User: How does a nanobody hold a site that mixes greasy side chains, exposed backbone and scattered charges? The target is a thioredoxin family protein from Actinomycetes.

Target sequence: MTRQRRQIILLTQADCALCDHAKRVLVRVAADHPLAVEEIGLDTPAGRDLAVRHGVLFAPGVLLDGTPFGYGRLSEKKLRKALTRHAPPRTHE

Starting nanobody: EVQLVESGGGLVQPGGSLRLSCAASGSISNIDAMAWYRQAPGKGRELVAGIISDGSTNYADSVKGRFTISRDNAKNTLYLQMNSLRPEDTAVYYCAFREALDGGGWGPPYWGQGTLVTVSS

Modelled complex:
């Protein structure tokens, strides 16, 4: 049975140990859950806009299916729990 | 209603210093992150510095070594010490506070209305 691919945006800075940690978590979780991961630097126009829009105050920022999930240290347990739940319906089909 | 009020902006010569303050005018429970953003004329807002509840900080590369973010542990007050100011630092500076949601998560930040910093050669 094909599971729906979930979208992750990882908002990063240079020289960011917590960003490196988050990447390792995402690699592990992607082995068990279909993920599409996009890394966007906070020093780019797109990253700045997303940070302002979603209120990211500390790197890294993590968006799951377009909504704020977390910032700073990414918890593998919290992420896996969120991925096993049915995703909330989007406002438009 | 909570409002964030920035102060300490002004006109300063290159190489000078300013200290910005940001205070809440109401009650905010359970603050988990605070930050300064800035917006230069004709540009988007950018994250300048952040501080989280365990005291960890991070900074944009353009301000590292010159700016210091800090908070008053007894109050929900945020500071930005800006040293060795350059014309490129000219911007409206905004503070932002994030309140943790019940059950652990993150909510939308509160934003201040901004304070203007002008560094004029």
């Amino acid at each position: 049975m094909t599971r729906q691919r979930r979208q992750i945006i990882l908002l990063t800075q240079a020289d960011c140990a917590l960003c490196d940690h988050a990447k390792r978590v995402l690699v592990r979780v992607a082995a068990d859950h279909p993920l599409a991961v996009e890394e966007i630097g906070l020093d780019t126009p797109a990253g700045r806009d997303l940070a302002v829009r979603h209120g990211v105050l500390f790197a890294p920022g993590v968006l799951l299916d377009g909504t704020p999930f977390g910032y700073g240290r990414l918890s593998e347990k919290k992420l896996r729990k969120a991925l096993t739940r049915h995703a909330p319906p989007r406002t438009h089909e | 209603e909570v409002q964030l009020v920035e102060s300490g902006g002004g006109l300063v010569q290159p190489g000078g210093s300013l200290r910005l303050s940001c205070a809440a005018s109401g009650s905010i429970s359970n603050i988990d992150a605070m930050a300064w953003y800035r917006q230069a004329p004709g540009k988007g807002r950018e994250l300048v510095a952040g501080i989280i509840s365990d005291g960890s900080t991070n900074y944009a590369d353009s301000v590292k070594g010159r700016f210091t973010i800090s908070r008053d542990n007894a109050k929900n007050t945020l500071y930005l010490q800006m040293n060795s100011l350059r014309p490129e630092d000219t911007a409206v500076y905004y503070c932002a506070f994030r309140e943790a949601l019940d059950g652990g998560g993150w909510g939308p930040p509160y934003w201040g209305q901004g304070t203007l910093v002008t560094v004029s050669s």

Expert: It has to cover the nonpolar groups while giving polar ones partners to replace water. With each chain numbered sequentially, the starting binder surrounds target L57 with A33, A35, L47 and A96, meets target F58 with I52 and N58, and reaches target Y71 with D32 and W106. All structures and outcomes here are computed predictions of the interface, not measurements.

User: The first round is I51→Y in CDR2, where the isoleucine grazes target F58. Could it cost the binder some grip?

Expert: No, the predicted grip tightens, and Y51 joins the incumbent, the best design so far. The tyrosine only brushes target L57 and F58, so direct contacts hardly explain the gain.

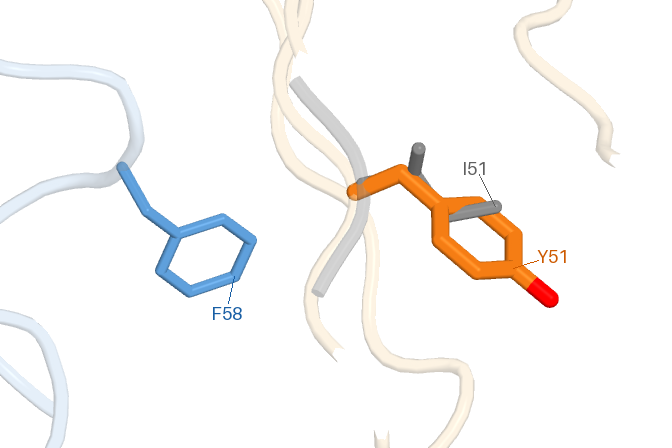
Binder I51→Y near target F58, with the old side chain gray, the new one orange and target residues blue. In every panel, a dashed line is a polar contact in that particular model; the text goes by what most predictions agree on, which may be fewer bonds.

User: Binder I52 in CDR2 rests against target F58 and Y71, while F97 in CDR3 skims target L57. Does I52→P with F97→R do anything to binding?

Expert: Yes, it greatly weakens predicted binding, and the pair is dropped. No reliable pose emerges. Proline could distort CDR2, or arginine could bring charge too near a greasy patch.

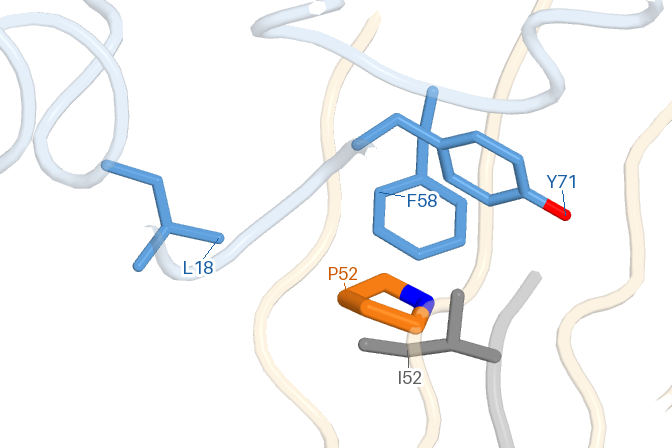
Binder I52→P with target L18, F58 and Y71.

User: Binder G105 in CDR3 makes a backbone-to-backbone hydrogen bond with target F69. Which way does G105→D move binding?

Expert: Downward in the prediction, so the incumbent stands. The aspartate finds no lasting partner. Binder R98 gains a hydrogen bond to target Y71 but leaves target L57, and binder I52 loses target Y71. This version of the loop may need glycine's flexibility.

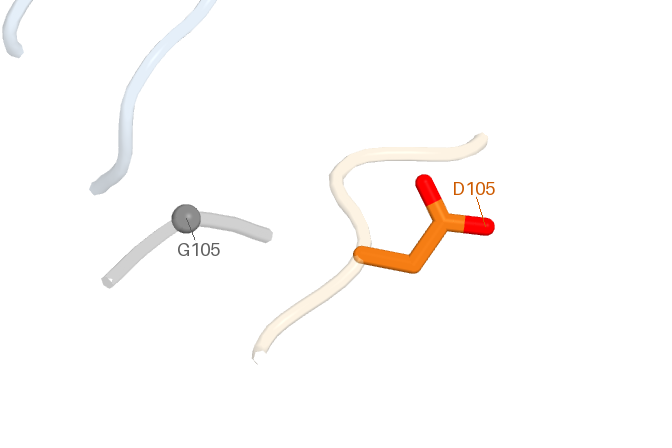
Binder G105→D, with the old binder overlaid on the new pose and no target residue close enough to draw.

User: Binder M34 in CDR1 lightly touches target L57, as T57 in CDR2 does target F58. Would M34→V with T57→E raise or lower binding relative to the incumbent?

Expert: Lower it sharply, by prediction, so neither is kept. The variant has no dependable placement. Such faint contacts explain little, though position 34 usually faces a nanobody's core, where valine might leave a gap.

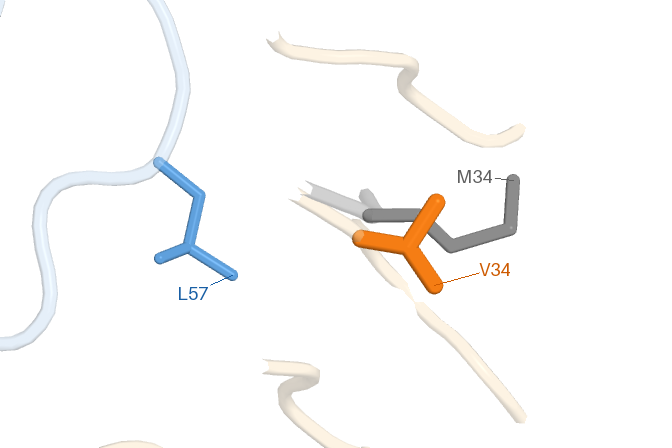
Binder M34→V beside target L57.

User: In CDR2, binder N58 lies against target F58 and hydrogen-bonds to the backbone of target A59, while binder Y59 grazes target Q13. Could N58→I with Y59→W loosen the grip?

Expert: Yes, the modelled grip loosens greatly, and both are discarded. The pose becomes uncertain. Isoleucine lacks asparagine's hydrogen-bonding amide, a plausible cause, but the bulky tryptophan may contribute.

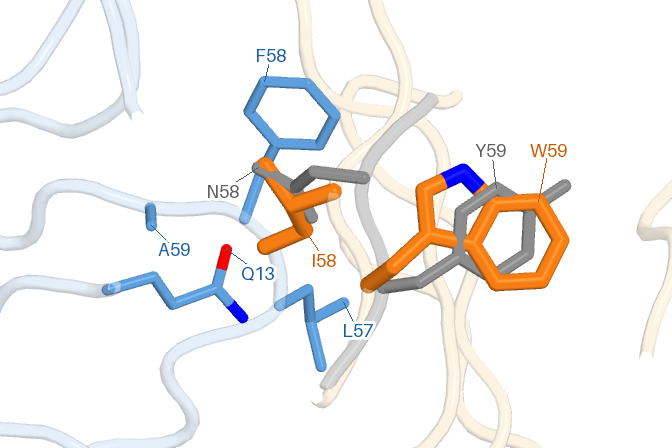
Binder N58→I and Y59→W overlaid on the earlier pose, with target Q13, L57, F58 and A59.

User: Binder W106 in CDR3 hydrogen-bonds to the backbone of target H54 and spreads over target V56, G61 to L63, and P68 to Y71. Does W106→Y affect binding?

Expert: Yes, predicted binding weakens, so tryptophan stays. Tyrosine reaches only target G70 and Y71, and binder I52 loses target Y71. In this setting, the smaller ring apparently gives up surface without compensation.

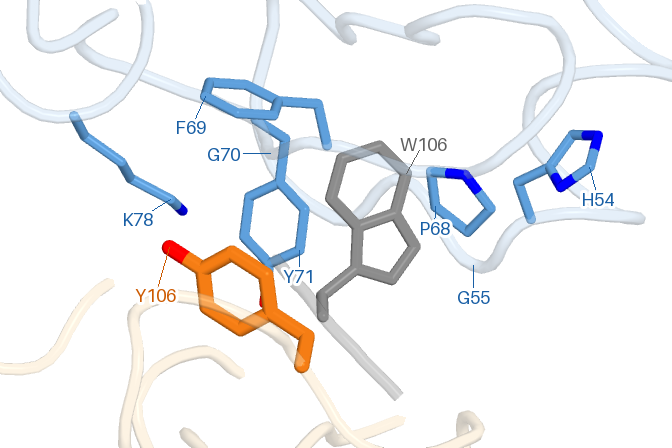
Binder W106→Y with target H54, G55, P68 to Y71, and K78.

User: Binder A96, at the base of CDR3, sits against target L57. What direction does binding take with A96→F?

Expert: Steeply downward in the model, leaving the incumbent unchanged. No trustworthy complex forms. The phenyl ring probably takes up space that the target's leucine needs.

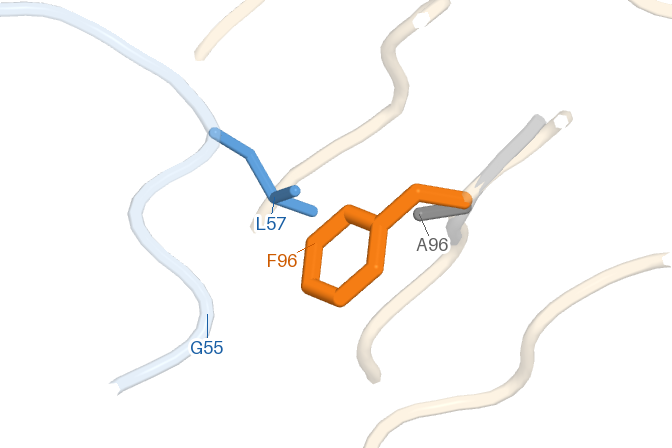
Binder A96→F overlaid on the earlier pose, with target G55 and L57.

User: Binder R98 in CDR3 contacts target L57 and hydrogen-bonds to the backbone of target G55, and binder G105 bonds to target F69. Would R98→D with G105→D be expected to raise or lower binding?

Expert: Raise it, most likely, and both enter the incumbent. D98 lies against target Y71 and hydrogen-bonds to it, while D105 just reaches target K78. Binder R45 gains contact with target V52, though binder D32 and I52 lose target Y71. Since G105→D alone ranks worse, D98 appears to make the difference, perhaps by suiting the tyrosine's hydroxyl.

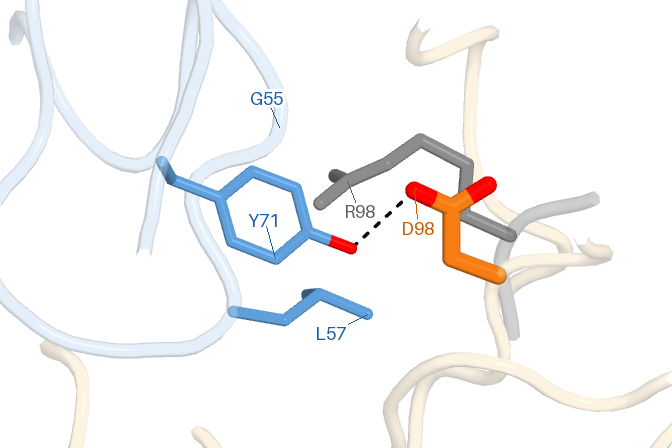
Binder R98→D with target G55, L57 and Y71.

User: Binder I52 now leans on target F58, and D98 bonds to target Y71. Could I52→K with D98→K cost some grip?

Expert: Yes, a great deal in the prediction, so both are rejected. K52 still meets target F58. K98 bonds to the backbone of target H54 and G55 and touches target G55, L57 and Y71, while binder D32 regains its bond to Y71. However, binder W106 no longer rests on target H54 and V56, and binder P109 leaves target L57. Either lysine may be costly to bury.

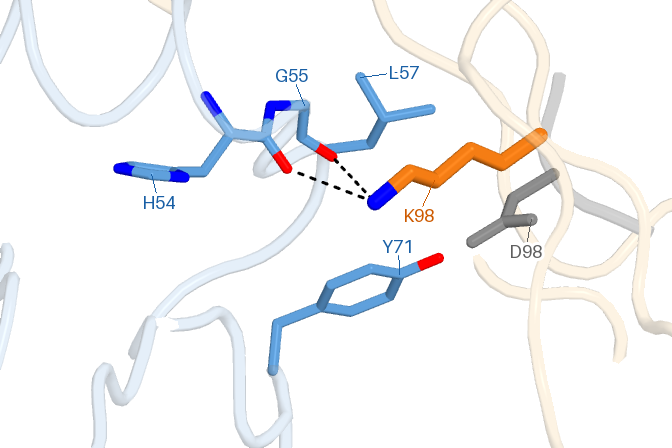
Binder D98→K with target H54, G55, L57 and Y71.

User: Binder F97 skims target L57. Binder W106 bonds to the backbone of target H54 and covers target H54 to V56 and P68 to Y71. Does F97→G with W106→Y change binding at all?

Expert: Yes, it strengthens predicted binding, and both are carried forward. G97 still only skims target L57, and Y106 rests on just target Y71, so the contacts don't explain the gain. Tyrosine ranks worse in round six, which suggests that G97, the new aspartates or both let CDR3 settle differently.

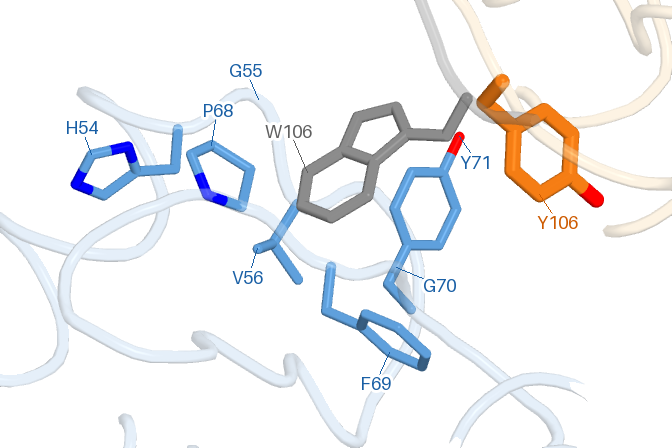
Binder W106→Y with target H54 to V56 and P68 to Y71.

User: Binder T57 brushes target F58, and G97 brushes target L57. Which way does binding go with T57→I and G97→L?

Expert: Downward, as computed, so the incumbent holds. Both new side chains remain marginal. Binder N58 gains a hydrogen bond to target Q13, but binder Y106 loses target Y71 and P109 loses target L57. Leucine may shift CDR3, although its effect can't be separated from the isoleucine's.

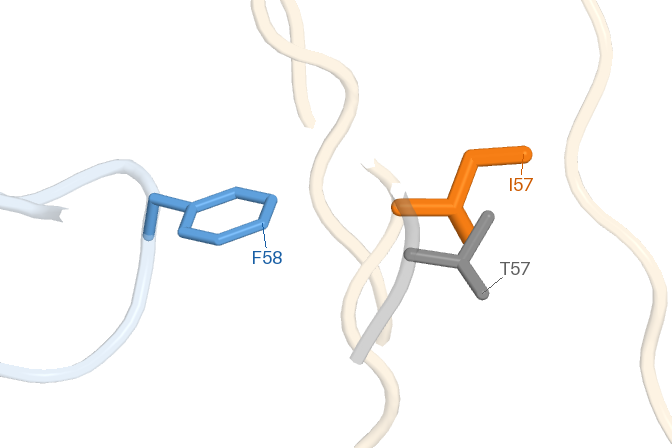
Binder T57→I near target F58.

User: Binder N58 still meets target F58 and the backbone of target A59, with binder Y59 just touching target Q13. Would N58→F with Y59→L raise or lower binding?

Expert: The prediction is far lower, and neither survives. The binder finds no convincing position. An aromatic partner for target F58 sounds attractive, but it removes the amide and may crowd the site. Losing Y59 could also matter.

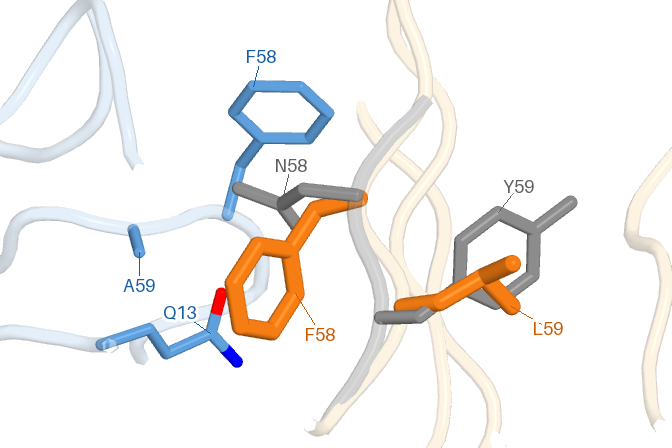
Binder N58→F and Y59→L overlaid on the earlier pose, with target Q13, F58 and A59.

User: Binder A35 in CDR1 and A96 both press on target L57. Could A35→V with A96→M weaken the hold?

Expert: Yes, the predicted hold weakens drastically, so the alanines remain. No credible pose is found. Enlarging both walls of the pocket probably shuts the leucine out.

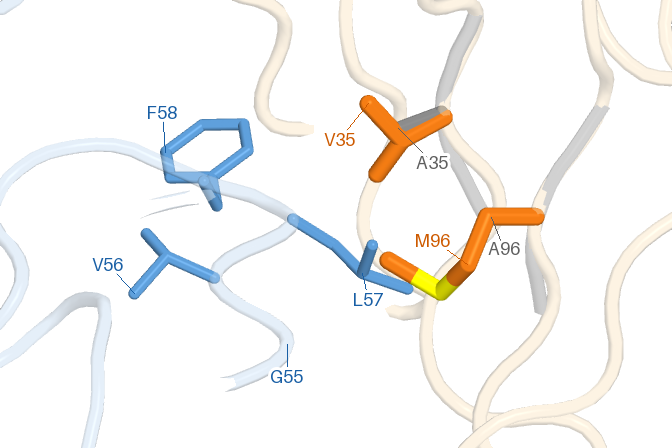
Binder A35→V and A96→M overlaid on the earlier pose, with target G55 to F58.

User: Binder D105 now forms a salt bridge with target K78, and Y106 rests on target Y71. Does reverting them, D105→G with Y106→W, do anything?

Expert: Yes, it weakens modelled binding, and the reversal is dropped. W106 recovers its bond to the backbone of target H54 and its broad coverage, including target V56 and P68 to Y71. Binder Y59 adds a backbone hydrogen bond to target Q13. But G105 scarcely reaches target K78, and the lost salt bridge may outweigh those gains.

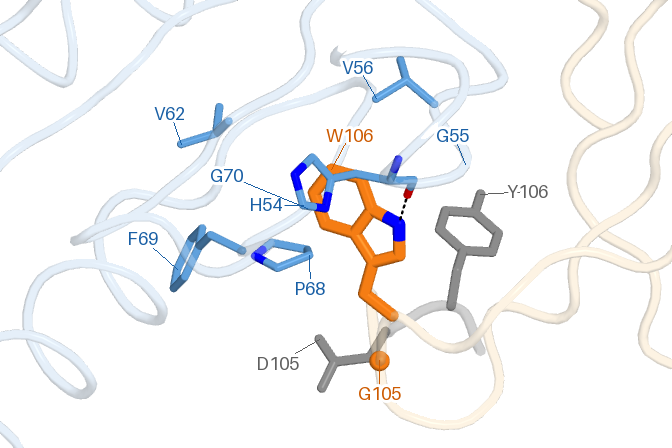
Binder Y106→W and D105→G with target H54 to V56, V62, and P68 to G70.

User: Binder T57 grazes target F58, while binder N58 lies against it and bonds to the backbone of target A59. What is the direction for T57→R with N58→I?

Expert: Far downward in the prediction, so the incumbent stays. The docking is again unreliable. Every variant lacking N58 fares this way, which hints that its amide matters, though each carries another substitution.

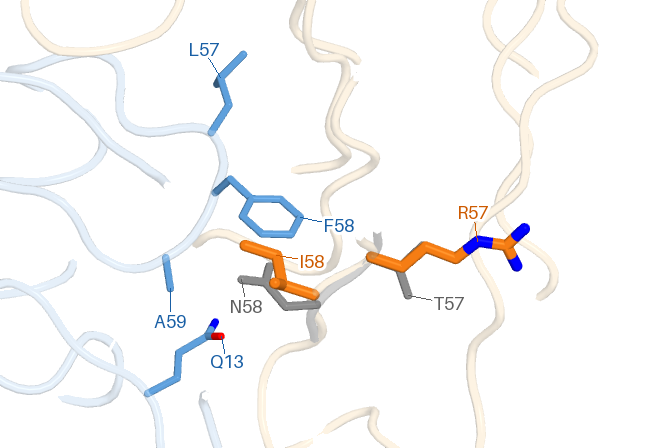
Binder N58→I and T57→R overlaid on the earlier pose, with target Q13, L57, F58 and A59.

User: Would A96→M alone, replacing the binder's methyl group against target L57, be expected to raise or lower binding?

Expert: Lower it severely, most likely, and it is not adopted. No settled pose appears, even with binder A35 intact. Flexible methionine fares like rigid phenylalanine, so size is the probable obstacle.

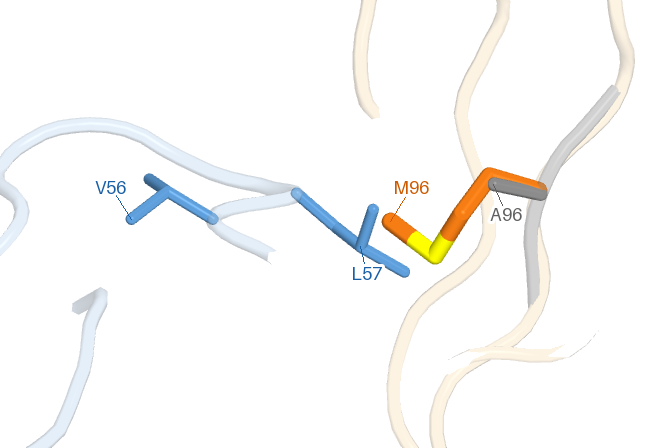
Binder A96→M overlaid on the earlier pose, with target V56 and L57.

User: Binder G50 in CDR2 lightly contacts target L57 and F58, and P109 in CDR3 sits on target G55 and L57. Could G50→V with P109→V cost some grip?

Expert: Yes, the computed grip loosens greatly, and both are set aside. The complex can't be placed with confidence. Valine at 50 may crowd the target's loop, or losing proline may slacken CDR3.

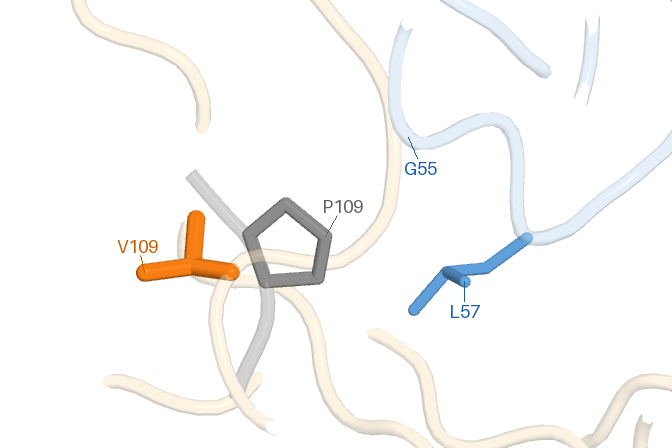
Binder P109→V overlaid on the earlier pose, with target G55 and L57.

User: Which design comes out best, and what does this target want?

Expert: The round ten design, carrying I51→Y, F97→G, R98→D, G105→D and W106→Y. It ranks far above the start, with a confidently predicted interface.

Final sequence: EVQLVESGGGLVQPGGSLRLSCAASGSISNIDAMAWYRQAPGKGRELVAGYISDGSTNYADSVKGRFTISRDNAKNTLYLQMNSLRPEDTAVYYCAGDEALDGGDYGPPYWGQGTLVTVSS

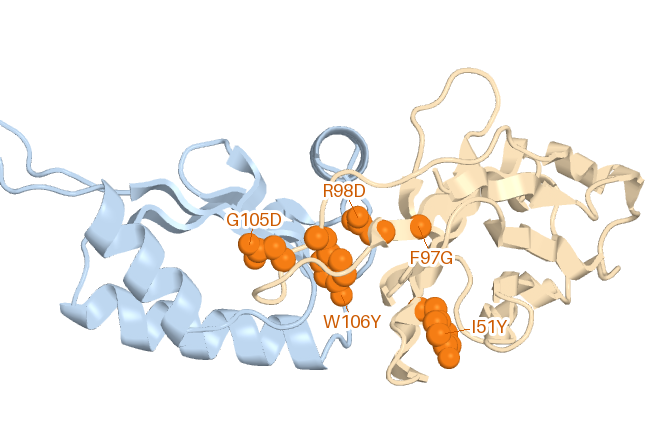
The final complex, with the target pale blue, the binder pale orange and side chains that differ from the start as orange spheres.

The predictions favor a roomy nonpolar pocket for target L57, lined by binder A33, A35, L47, A96 and P109, with position 96 kept small. Target F58 is met by binder I52, S56 and N58, whose amide can also pair with the backbone of target A59. Binder Y51 is favored nearby, for unclear reasons.

The framework contributes too. Binder Y37, R45 and W111 cover target V52, Y37 bonds to the target's backbone, and binder E46 forms a salt bridge with target R48. Binder D61 near target D43 remains an untested like-charge pairing.

In CDR3, the predictions favor a combination: a short acidic hydrogen-bond partner at 98 and tyrosine at 106 for target Y71, aspartate at 105 for target K78, and glycine at 97. D105 and Y106 each rank worse when first introduced alone, so they need judging in context. The predictions argue against bulk at 96 and, less certainly because those substitutions come in pairs, against hydrophobic replacements for N58 or lysines at 52 and 98.